Reading an antibody interface on a DUF3572 domain

The surface covered here is mostly helical: a greasy stretch of leucines, valine and alanines, with arginines near it and a patch of acidic residues to one side. It belongs to the DUF3572 domain-containing protein from Pacificimonas, and the binder is an antibody Fv. Both the structures and the outcomes below are computed, not measured, and real experiments could rank these designs differently.

Target sequence: MLQSGSQDAQIVALRALTYILTEEKRAARFLSLTGYGVDDLRQAADSPQVQQAVFAFLAGYEPDLLGCAEELDMTPEELAAYAQPDRAEI
Starting design: VH: EVQLVESGAEVKKPGASVKVSCKASGYSFLFNNIHWVRQAPGQRLEWMGWILPIIGLTKYSQKFQDRVTITRDTSASTAYMELSSLRSEDTAIYYCARLVYLRSSDDPYLSVYVLDYWGQGTLVTVSS VL: QSALTQPASVSGSPGQSITISCTGTSSEMGNRRRLSWFQQHPGKAPKLMLYDADERSSGVSSRFSGSKSGNTASLTISGLQAEDEADYYCSSSHLIIGAVFGGGTKLTVL

Structure prediction before any mutation:
């Protein structure tokens, strides 16, 4: 039985979401690509679905991955690992 | 013009609560953290916490986490700080300040976040 | 709670230069923290003077300059003027962790 590293992953995802949402153009890209509205995020920011969307967003654009990793004091490789299927807990 | 306008001065008894408001204008309220910082008479600036308005996410100073609640009303572009169980040492000026992202000229991956605009401050006096 | 260390006061004469130091631990002054300097006149909110250790905020005189080396940052004010008399605070901020402030330095212009 594999429990998600959900506390670590959830914390990292919320911190990454904060990074994404605190620059207007980055936030707009995230909302556009994910289809989330403001109310969706307000109600479910800590959900597994938003968590997965955050990591997929970062993995899909290297400048955001690099910037987020720097802000979170992580390597880009460590941060990108959260987006991989073997890392995602099923 | 960026402005943060705080609510008026308050006088409270020990054990009461106070709620200070901070109305933002002239910028994108949803995408910039609002920080709360207080300053007791003759003392240093003391960070209390922040809120990210778009999702309501908060982070509190360990010192205040049991007594402080930061909220917002996105339709009013207003942040709130509520401090409960007031004591005389909570007598201070309470500031809100905007955290803004600034692009580094030297490194495109370096995030530079700074408290650039401050409210005028709200004096809260706690006296018996 | 951590705090950055500043001298309690400094003084200088008009036209002189002064330097205010700010020292913290490696966690307070590390790469993921952004160091700022604020000026505060009596009864006023803090005003951002420098950010990222040495970048001047808009409208701030070039008489204000900053540097950082290791765990120590410095604010230098050249050509002192009477209006520079104020309290000066350093601050180390981080998007997630929040901010920490120095104890403040009272600058007196004699």
């Amino acid at each position: 039985m594999l429990q998600s590293g959900s506390q670590d992953a959830q914390i990292v995802a919320l911190r990454a979401l904060t990074y994404i949402l605190t620059e207007e153009k980055r936030a707009a890209r995230f909302l556009s690509l994910t289809g989330y509205g403001v109310d969706d995020l307000r109600q479910a920011a800590d959900s597994p679905q938003v968590q997965q969307a955050v990591f997929a967003f970062l993995a899909g654009y290297e400048p955001d991955l690099l910037g987020c990793a720097e802000e979170l004091d992580m390597t880009p490789e460590e941060l990108a690992a959260y987006a991989q299927p073997d890392r995602a807990e099923i | 013009e960026v402005q943060l306008v705080e609510s008026g001065a308050e006088v409270k008894k020990p054990g009461a609560s106070v709620k200070v408001s901070c109305k933002a204008s002239g910028y994108s309220f949803l995408f910039n953290n609002i920080h709360w910082v207080r300053q007791a008479p003759g003392q240093r600036l003391e960070w209390m916490g922040w809120i990210l308005p778009i999702i309501g996410l908060t982070k509190y100073s360990q010192k205040f986490q049991d007594r402080v609640t930061i909220t917002r009303d996105t339709s009013a572009s207003t942040a709130y700080m509520e401090l409960s169980s007031l004591r005389s040492e909570d007598t201070a000026i309470y500031y809100c300040a905007r955290l803004v992202y600034l692009r580094s000229s030297d490194d495109p991956y370096l995030s530079v976040y700074v408290l650039d605009y401050w409210g005028q401050g709200t004096l809260v006096t706690v006296s018996s | 709670q951590s705090a950055l260390t500043q001298p309690a006061s400094v003084s200088g004469s008009p036209g002189q230069s002064i330097t205010i130091s700010c020292t913290g631990t490696s966690s307070e002054m590390g790469n993921r923290r952004r160091l700022s300097w604020f000026q505060q006149h009596p009864g006023k909110a803090p005003k951002l003077m420098l950010y990222d250790a040495d970048e001047r905020s808009s409208g701030v005189s070039s008489r204000f300059s900053g540097s950082k080396s290791g765990n120590t940052a410095s604010l230098t004010i050249s050509g002192l003027q009477a209006e520079d008399e104020a309290d000066y605070y350093c601050s180390s901020s981080h998007l997630i962790i929040g901010a920490v402030f120095g104890g403040g330095t009272k600058l007196t212009v004699l």

H: and L: mark the binder's heavy and light chains, each numbered straight along its sequence; residues without a prefix are the target's. Each step is tried on the parent, the best design so far.

1. What happens with phenylalanine in place of L:Leu95 and valine in place of L:Ile96, both in the third light-chain loop? Predicted binding is greatly reduced, and the parent stays. In the parent, L:Leu95 packs against Thr18, Tyr19, Thr22 and Glu71 and its backbone hydrogen-bonds to Glu71, while L:Ile96 packs on Arg15 and Thr18. The model finds no reliable placement for the pair. Phenylalanine's extra bulk may be part of the reason.

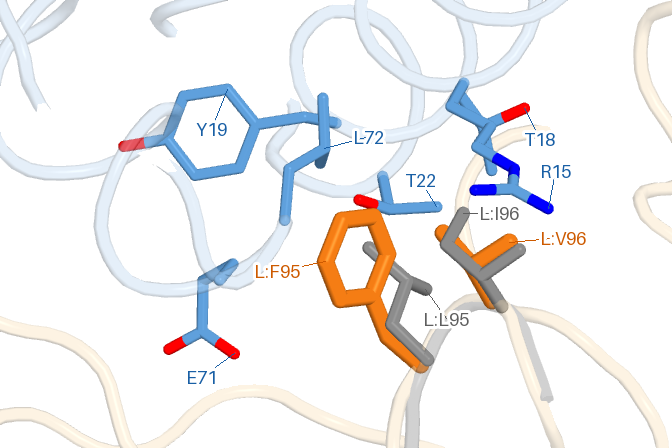
Phenylalanine in place of L:Leu95 and valine in place of L:Ile96, near Thr18, Tyr19 and Glu71, with the old side chains gray, the new ones orange and the target's residues blue. Throughout, dashed lines are the polar contacts of just the one model drawn; only those that persist from model to model count as bonds in the text.

2. How does the parent respond to tyrosine in place of H:Asn33 and alanine in place of H:Ser111? The variant is a far poorer predicted binder, so neither replacement is kept. H:Asn33, in the first heavy loop, only grazes Thr18 and Thr22; H:Ser111, in the third, only grazes Tyr19 and Glu71. No trustworthy pose emerges for the new pair, perhaps because tyrosine is too large for its spot.

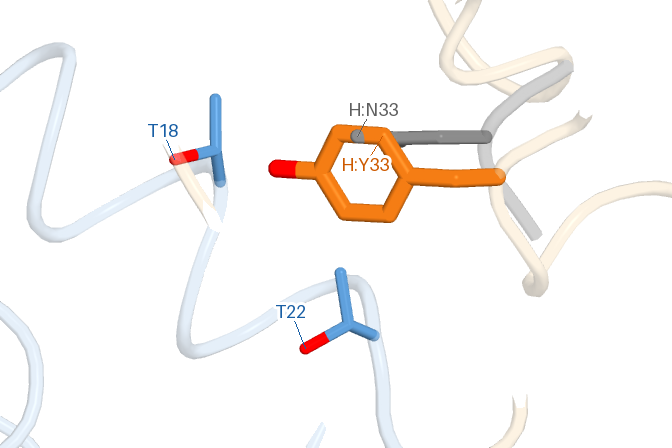
Tyrosine in place of H:Asn33, near Thr18 and Thr22.

3. What do aspartate in place of H:Ser111, phenylalanine in place of L:Asn31 and tryptophan in place of L:Leu95 do together? They are predicted to weaken binding severely, and the parent carries on. H:Ser111 and L:Asn31 make only light contact, the latter with Glu70, but L:Leu95 is well packed. The variant's position is too uncertain to read new contacts. Tryptophan is much bulkier than leucine, which may matter, though the step cannot separate the three.

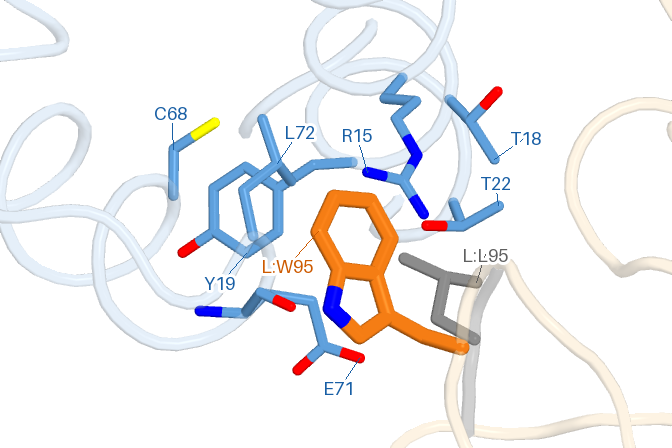
Tryptophan in place of L:Leu95, laid onto the earlier design's pose near Thr18, Tyr19, Thr22 and Glu71.

4. Can tryptophan in place of H:Ile54, leucine in place of H:Ile55 and asparagine in place of L:Leu95 serve the interface? The trio is predicted to destabilize the complex strongly; the parent is unchanged. In the second heavy loop, H:Ile54 packs on Leu21 and Val38, and H:Ile55 on Leu21, Leu41 and Ala45. The variant has no dependable pose. One plausible cost is polar asparagine where L:Leu95 offers a nonpolar side chain.

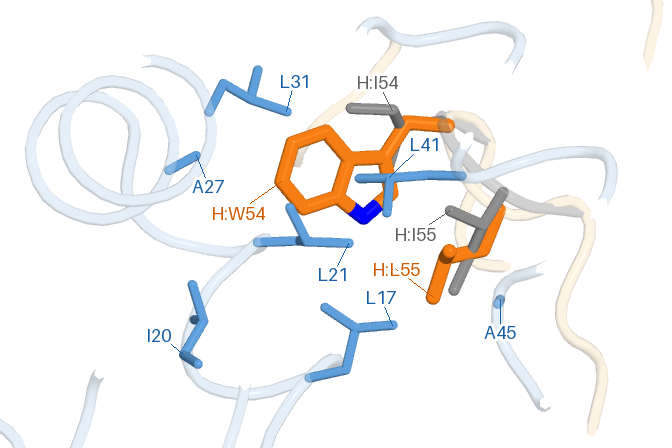
Tryptophan in place of H:Ile54 and leucine in place of H:Ile55, laid onto the earlier design's pose near Leu21, Leu41 and Ala45.

5. What follows from asparagine in place of H:Phe31 and isoleucine in place of H:Leu52? The variant is predicted to bind much more weakly, and the parent remains. H:Phe31 packs on Glu24 and Ala27, and H:Leu52 on Thr18 and Leu21. Neither new residue can be placed with confidence. Asparagine is small and polar, so it probably replaces the phenylalanine's packing poorly; isoleucine's share is unknown.

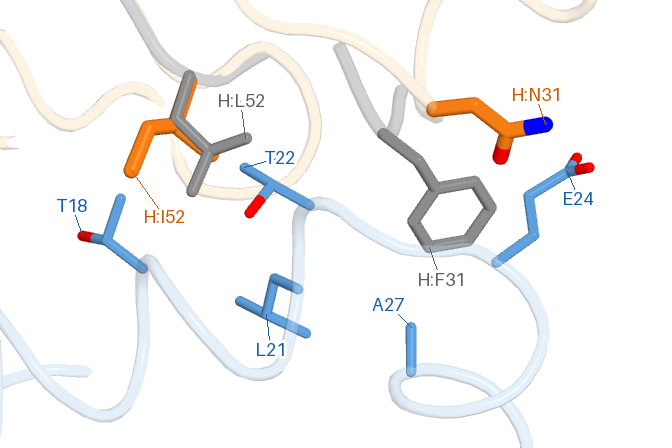
Asparagine in place of H:Phe31 and isoleucine in place of H:Leu52, laid onto the earlier design's pose near Thr18, Leu21 and Ala27.

6. And with tryptophan in place of H:Ile55 and lysine in place of L:Arg32? Predicted binding drops sharply, so the parent holds. L:Arg32 has no lasting contact with the target, whereas H:Ile55 sits against Leu21, Leu41 and Ala45. The model again gives no clear pose. Tryptophan's size is a reasonable suspect, but the replacements were not tested apart.

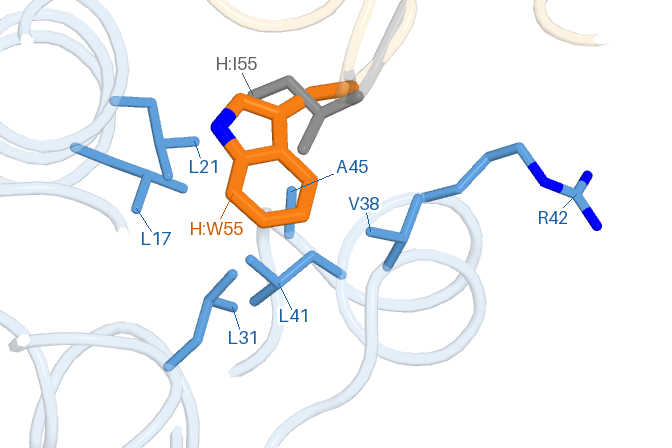
Tryptophan in place of H:Ile55, laid onto the earlier design's pose near Leu21, Leu41 and Ala45.

7. Does it help to put aspartate in place of H:Ser28 and phenylalanine in place of H:Ile55? This is a poorer predicted binder, clearly though not drastically, and the parent stays. H:Phe55 keeps the contacts with Leu21, Leu41 and Ala45 and adds Leu17. H:Asp28, however, loses the serine's hydrogen bond to Glu24, and H:Tyr113 stops packing on Thr22. Two negative charges, H:Asp28 and Glu24, probably sit badly together.

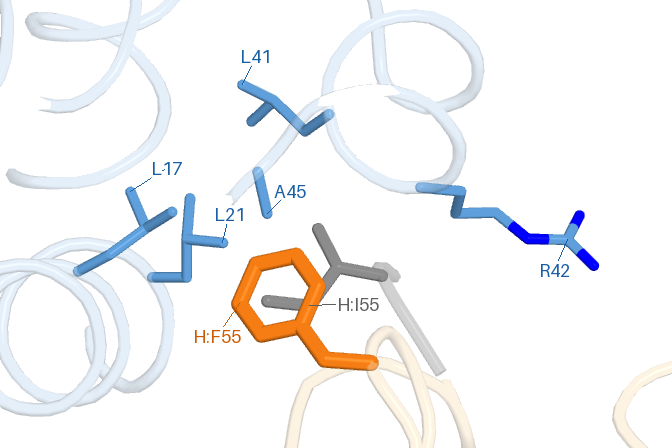
Phenylalanine in place of H:Ile55, near Leu17, Leu21, Leu41 and Ala45.

8. What is the effect of lysine in place of L:His94 and serine in place of L:Leu95? Predicted binding is reduced, and the parent is retained. L:Lys94 makes more contacts than the histidine, hydrogen-bonding to the backbone of Glu70 and Glu71 and forming a salt bridge with Asp73. L:Ser95 hydrogen-bonds to Glu71 but gives up the packing on Thr18, Tyr19 and Thr22. That lost nonpolar contact may outweigh the added charge pairing.

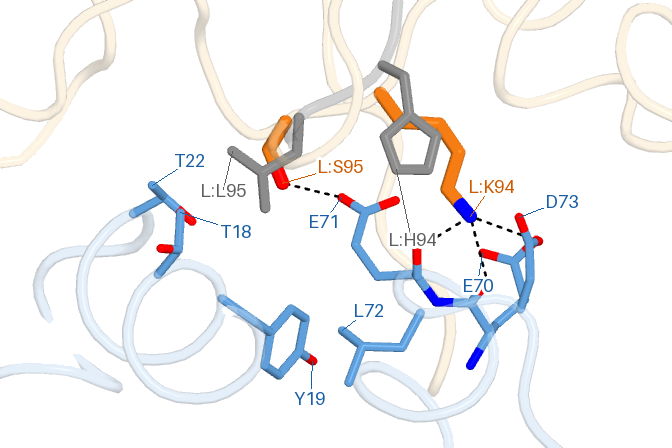
Serine in place of L:Leu95 and lysine in place of L:His94, near Thr18, Tyr19, Glu71 and Asp73.

9. How does the complex take glutamate in place of H:Asn33, glutamate in place of L:Arg34 and arginine in place of L:Leu95? It is predicted to be heavily destabilized; the parent goes on. L:Arg34 lightly touches Glu71, H:Asn33 grazes Thr18 and Thr22, and L:Leu95 is packed. The variant's pose cannot be trusted. Turning L:Arg34 negative beside acidic Glu71 likely invites repulsion, though the other two may contribute.

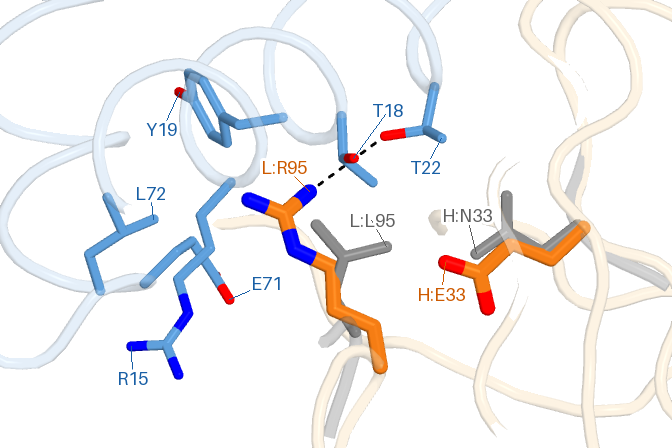
Arginine in place of L:Leu95 and glutamate in place of H:Asn33, near Thr18, Thr22 and Glu71.

10. What if tyrosine takes the place of L:His94 and phenylalanine the place of L:Leu95? Binding is predicted to be far weaker, and the parent is kept. The histidine's side chain hydrogen-bonds to the backbone of Glu71, next to the leucine's packing. With both replaced, no convincing pose is found. Two larger aromatic side chains side by side may crowd this spot.

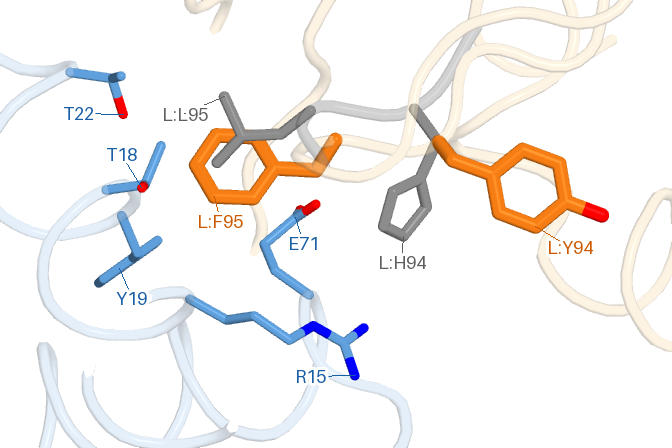
Phenylalanine in place of L:Leu95 and tyrosine in place of L:His94, near Thr18, Tyr19 and Glu71.

11. What changes with methionine in place of H:Leu99 and phenylalanine in place of L:Ile96? Predicted binding is essentially unchanged, and the parent stays. H:99 has no steady target contact with either residue. L:Phe96 keeps Arg15 and Thr18 and adds Glu71 and Leu72, while H:Ile55 loses Ala45. The larger ring reaches further, but that gain may be offset by the loss elsewhere.

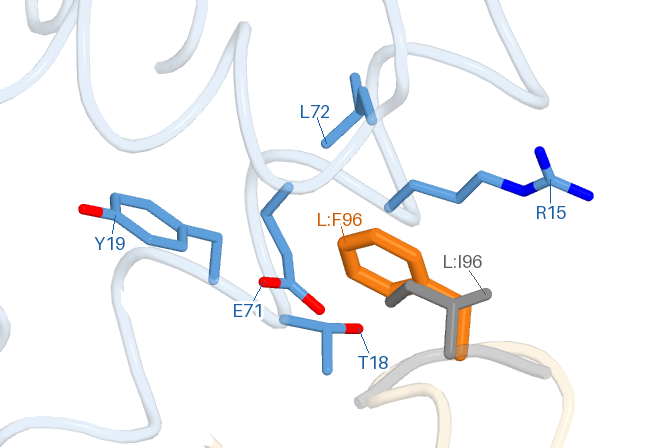
Phenylalanine in place of L:Ile96, near Arg15, Thr18, Glu71 and Leu72.

12. Where do valine in place of H:Phe31 and glycine in place of H:Tyr109 lead? To a better predicted binder, which becomes the new parent. H:Val31 keeps Glu24 and swaps Ala27 for Leu21. H:Gly109 gives up the tyrosine's packing on Pro63 and merely grazes Gly67. L:Arg34 now hydrogen-bonds to the backbone of Glu71. That extra polar contact may help, but neither replacement can claim the gain alone.

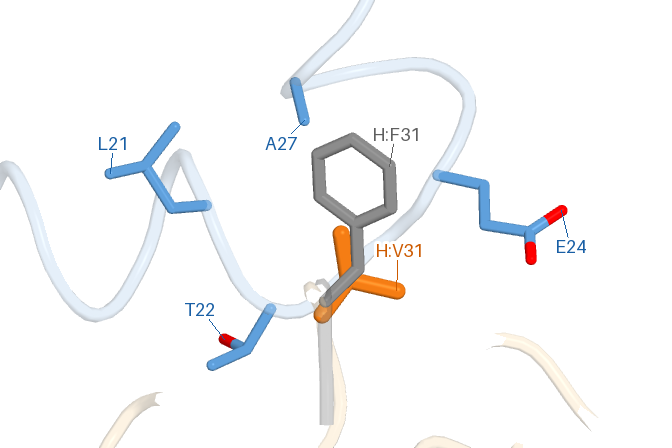
Valine in place of H:Phe31, near Leu21, Glu24 and Ala27.

13. Can arginine in place of H:Ser111 and glutamate in place of H:Tyr113 improve this parent? Predicted binding falls steeply, and the parent is kept. H:Arg111 forms a salt bridge with Asp73 but lies near the like-charged Arg15. H:Glu113 loses the tyrosine's hydrogen bonds to Thr22 and Arg26 and packs on Ile11 instead. The whole pose differs. Negative H:Glu113 would probably suit the old place beside Glu71 poorly.

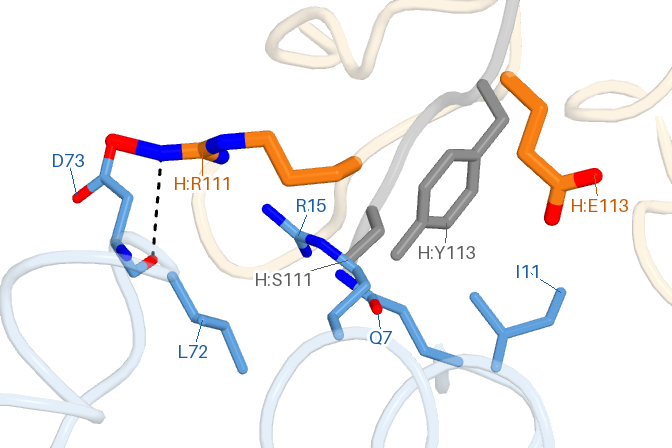
Arginine in place of H:Ser111 and glutamate in place of H:Tyr113, with the old binder laid onto the new pose, near Ile11, Arg15 and Asp73.

14. What comes of aspartate in place of H:Leu52 and methionine in place of H:Tyr101? The pair is predicted to bind much more weakly, so the parent remains. H:Met101 still packs on Glu23, as the tyrosine does. H:Asp52 hydrogen-bonds to Thr18 but no longer packs on Leu21, and H:Ile55 loses Leu21 too. A charged side chain is likely a poor match for this greasy surface.

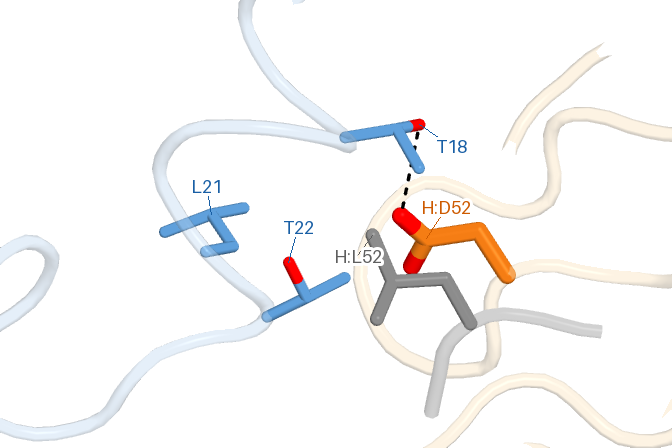
Aspartate in place of H:Leu52, near Thr18, Leu21 and Thr22.

15. How do histidine in place of H:Leu52, aspartate in place of H:Ile55 and asparagine in place of H:Ser111 fare? They are predicted to destabilize the complex severely, and the parent survives. H:His52 stays on Leu21, and H:Asn111 gains hydrogen bonds to Glu70 and the backbone of Gly67. But H:Asp55 loses Leu17, Leu41 and Arg42, and L:Arg34 loses its salt bridge with Asp73. The charge of H:Asp55 among leucines is a likely contributor.

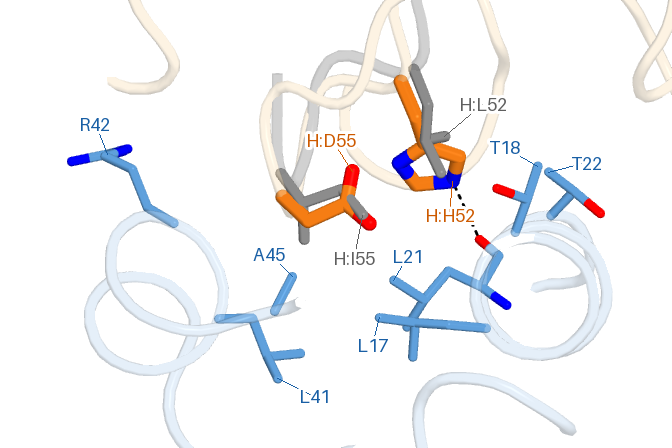
Aspartate in place of H:Ile55 and histidine in place of H:Leu52, near Leu17, Leu21 and Leu41.

16. What do serine in place of H:Tyr101, lysine in place of H:Arg103 and leucine in place of L:Glu28 bring? The complex is predicted to be stabilized, and all three carry forward in a new parent. H:Ser101 only brushes Thr22 and Glu23, where the tyrosine packs on Glu23. Positions H:103 and L:28 have no steady contact before or after. H:Leu52 gains Thr22 as H:Tyr113 loses it. These contacts do not explain the improvement.

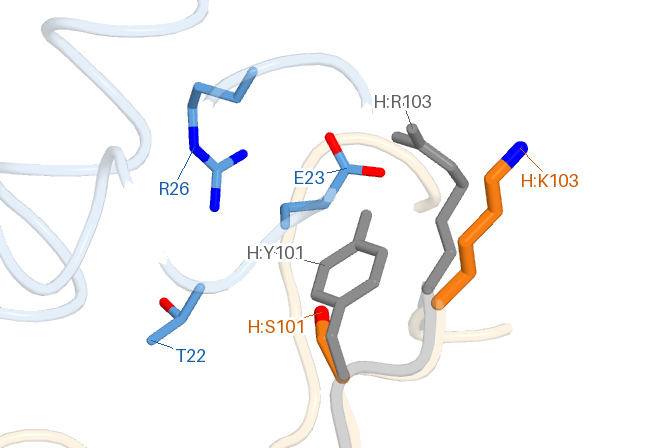
Serine in place of H:Tyr101 and lysine in place of H:Arg103, near Thr22, Glu23 and Arg26.

17. What if phenylalanine returns in place of H:Val31, with valine in place of L:Ala99? This variant is predicted to bind more tightly and becomes the parent. H:Phe31 now packs on Leu21, Ala27 and Leu31, where the valine packs on Glu24. H:Leu30 gains Val38, and H:Thr74 a hydrogen bond to Arg42. L:99 touches nothing steadily in either form. The larger nonpolar ring probably suits this greasy patch, though L:Val99 cannot be ruled out as a contributor.

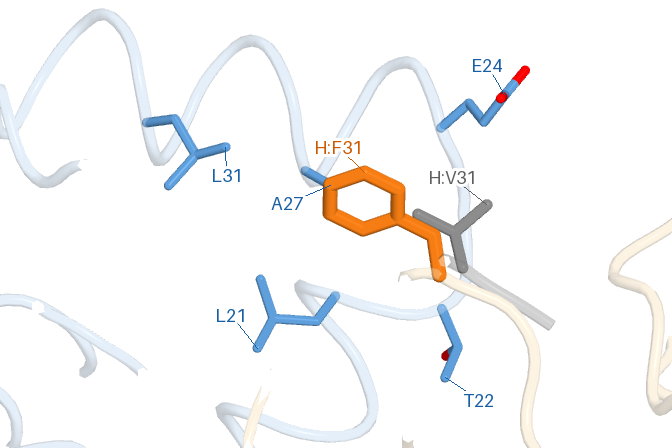
Phenylalanine in place of H:Val31, near Leu21, Ala27 and Leu31.

18. Does the first heavy loop accept phenylalanine in place of H:Leu30, leucine in place of H:Phe31 and threonine in place of H:Asn33? Predicted binding is greatly reduced, and the parent stands. H:Phe30 loses Val38, H:Leu31 barely reaches Leu21 and Thr22, and H:Thr33 grazes only Thr18. H:Leu52 and H:Ile55 also come off Leu21. The likeliest reading is lost nonpolar packing, shared among the three.

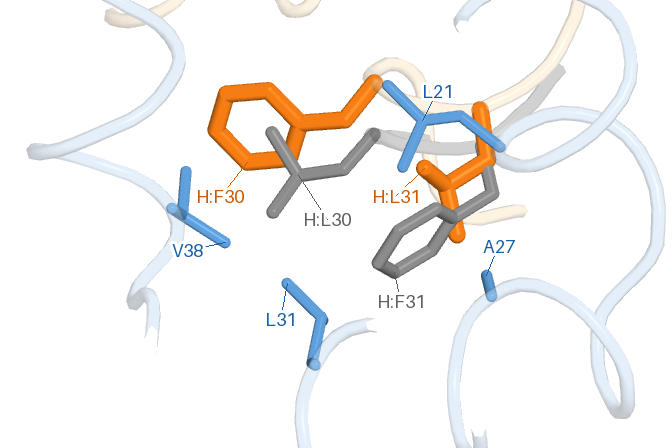
Leucine in place of H:Phe31 and phenylalanine in place of H:Leu30, near Leu21, Ala27, Leu31 and Val38.

The overall best is the design from step 17, predicted to bind far better than the start. It differs by H:Ser101, H:Lys103, H:Gly109, L:Leu28 and L:Val99; H:Phe31 is back to its original identity.

Final design: VH: EVQLVESGAEVKKPGASVKVSCKASGYSFLFNNIHWVRQAPGQRLEWMGWILPIIGLTKYSQKFQDRVTITRDTSASTAYMELSSLRSEDTAIYYCARLVSLKSSDDPGLSVYVLDYWGQGTLVTVSS VL: QSALTQPASVSGSPGQSITISCTGTSSLMGNRRRLSWFQQHPGKAPKLMLYDADERSSGVSSRFSGSKSGNTASLTISGLQAEDEADYYCSSSHLIIGVVFGGGTKLTVL

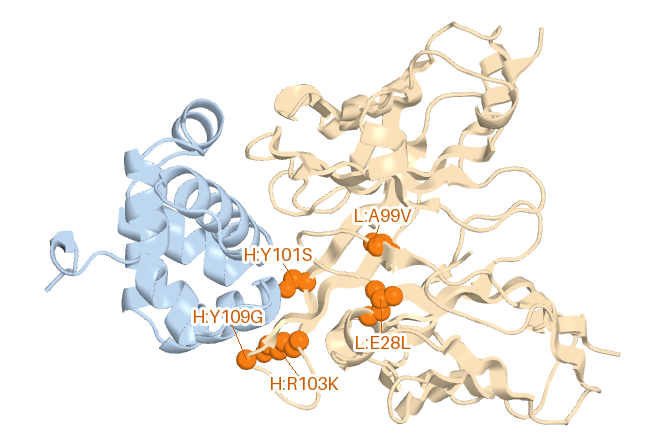
The whole final complex, with the target pale blue, the binder pale orange and the side chains that differ from the start shown as orange spheres.

What does this target want from a binder? The predictions favor nonpolar side chains from the heavy chain over the greasy patch: H:Leu30 on Val38, H:Phe31 on Leu21, Ala27 and Leu31, H:Leu52 on Thr18 and Leu21, and H:Ile54 and H:Ile55 reaching Leu21, Val38, Leu41 and Ala45. Every replacement tried at H:52, H:54 and H:55 belongs to a variant that ranks lower, including aspartate, so acids there look best avoided. At H:31, phenylalanine and valine appear in improved designs, asparagine and leucine only in poor ones.

Toward the acidic patch, the predictions favor positive or hydrogen-bonding side chains. In the final model, L:Arg33 and L:Arg34 pair with Glu70, Glu71 and Asp73, L:Asn31 bonds to Glu70, and L:His94 to Asp73 and the backbone of Glu71. H:Tyr113 bonds to Thr22 and Arg26. Between the patches, L:Leu95 seems best left alone: larger, polar and charged substitutes all come in weaker variants. L:Ile96 may be more flexible, since phenylalanine there comes with no predicted change. H:Asn33 and H:Ser111 touch little, yet no variant altering them improves.

Changes at the edge, at H:101, H:103, H:109, L:28 and L:99, accompany the gains. Since replacements were always made together, all of this is guidance about combinations, not proof about any single residue.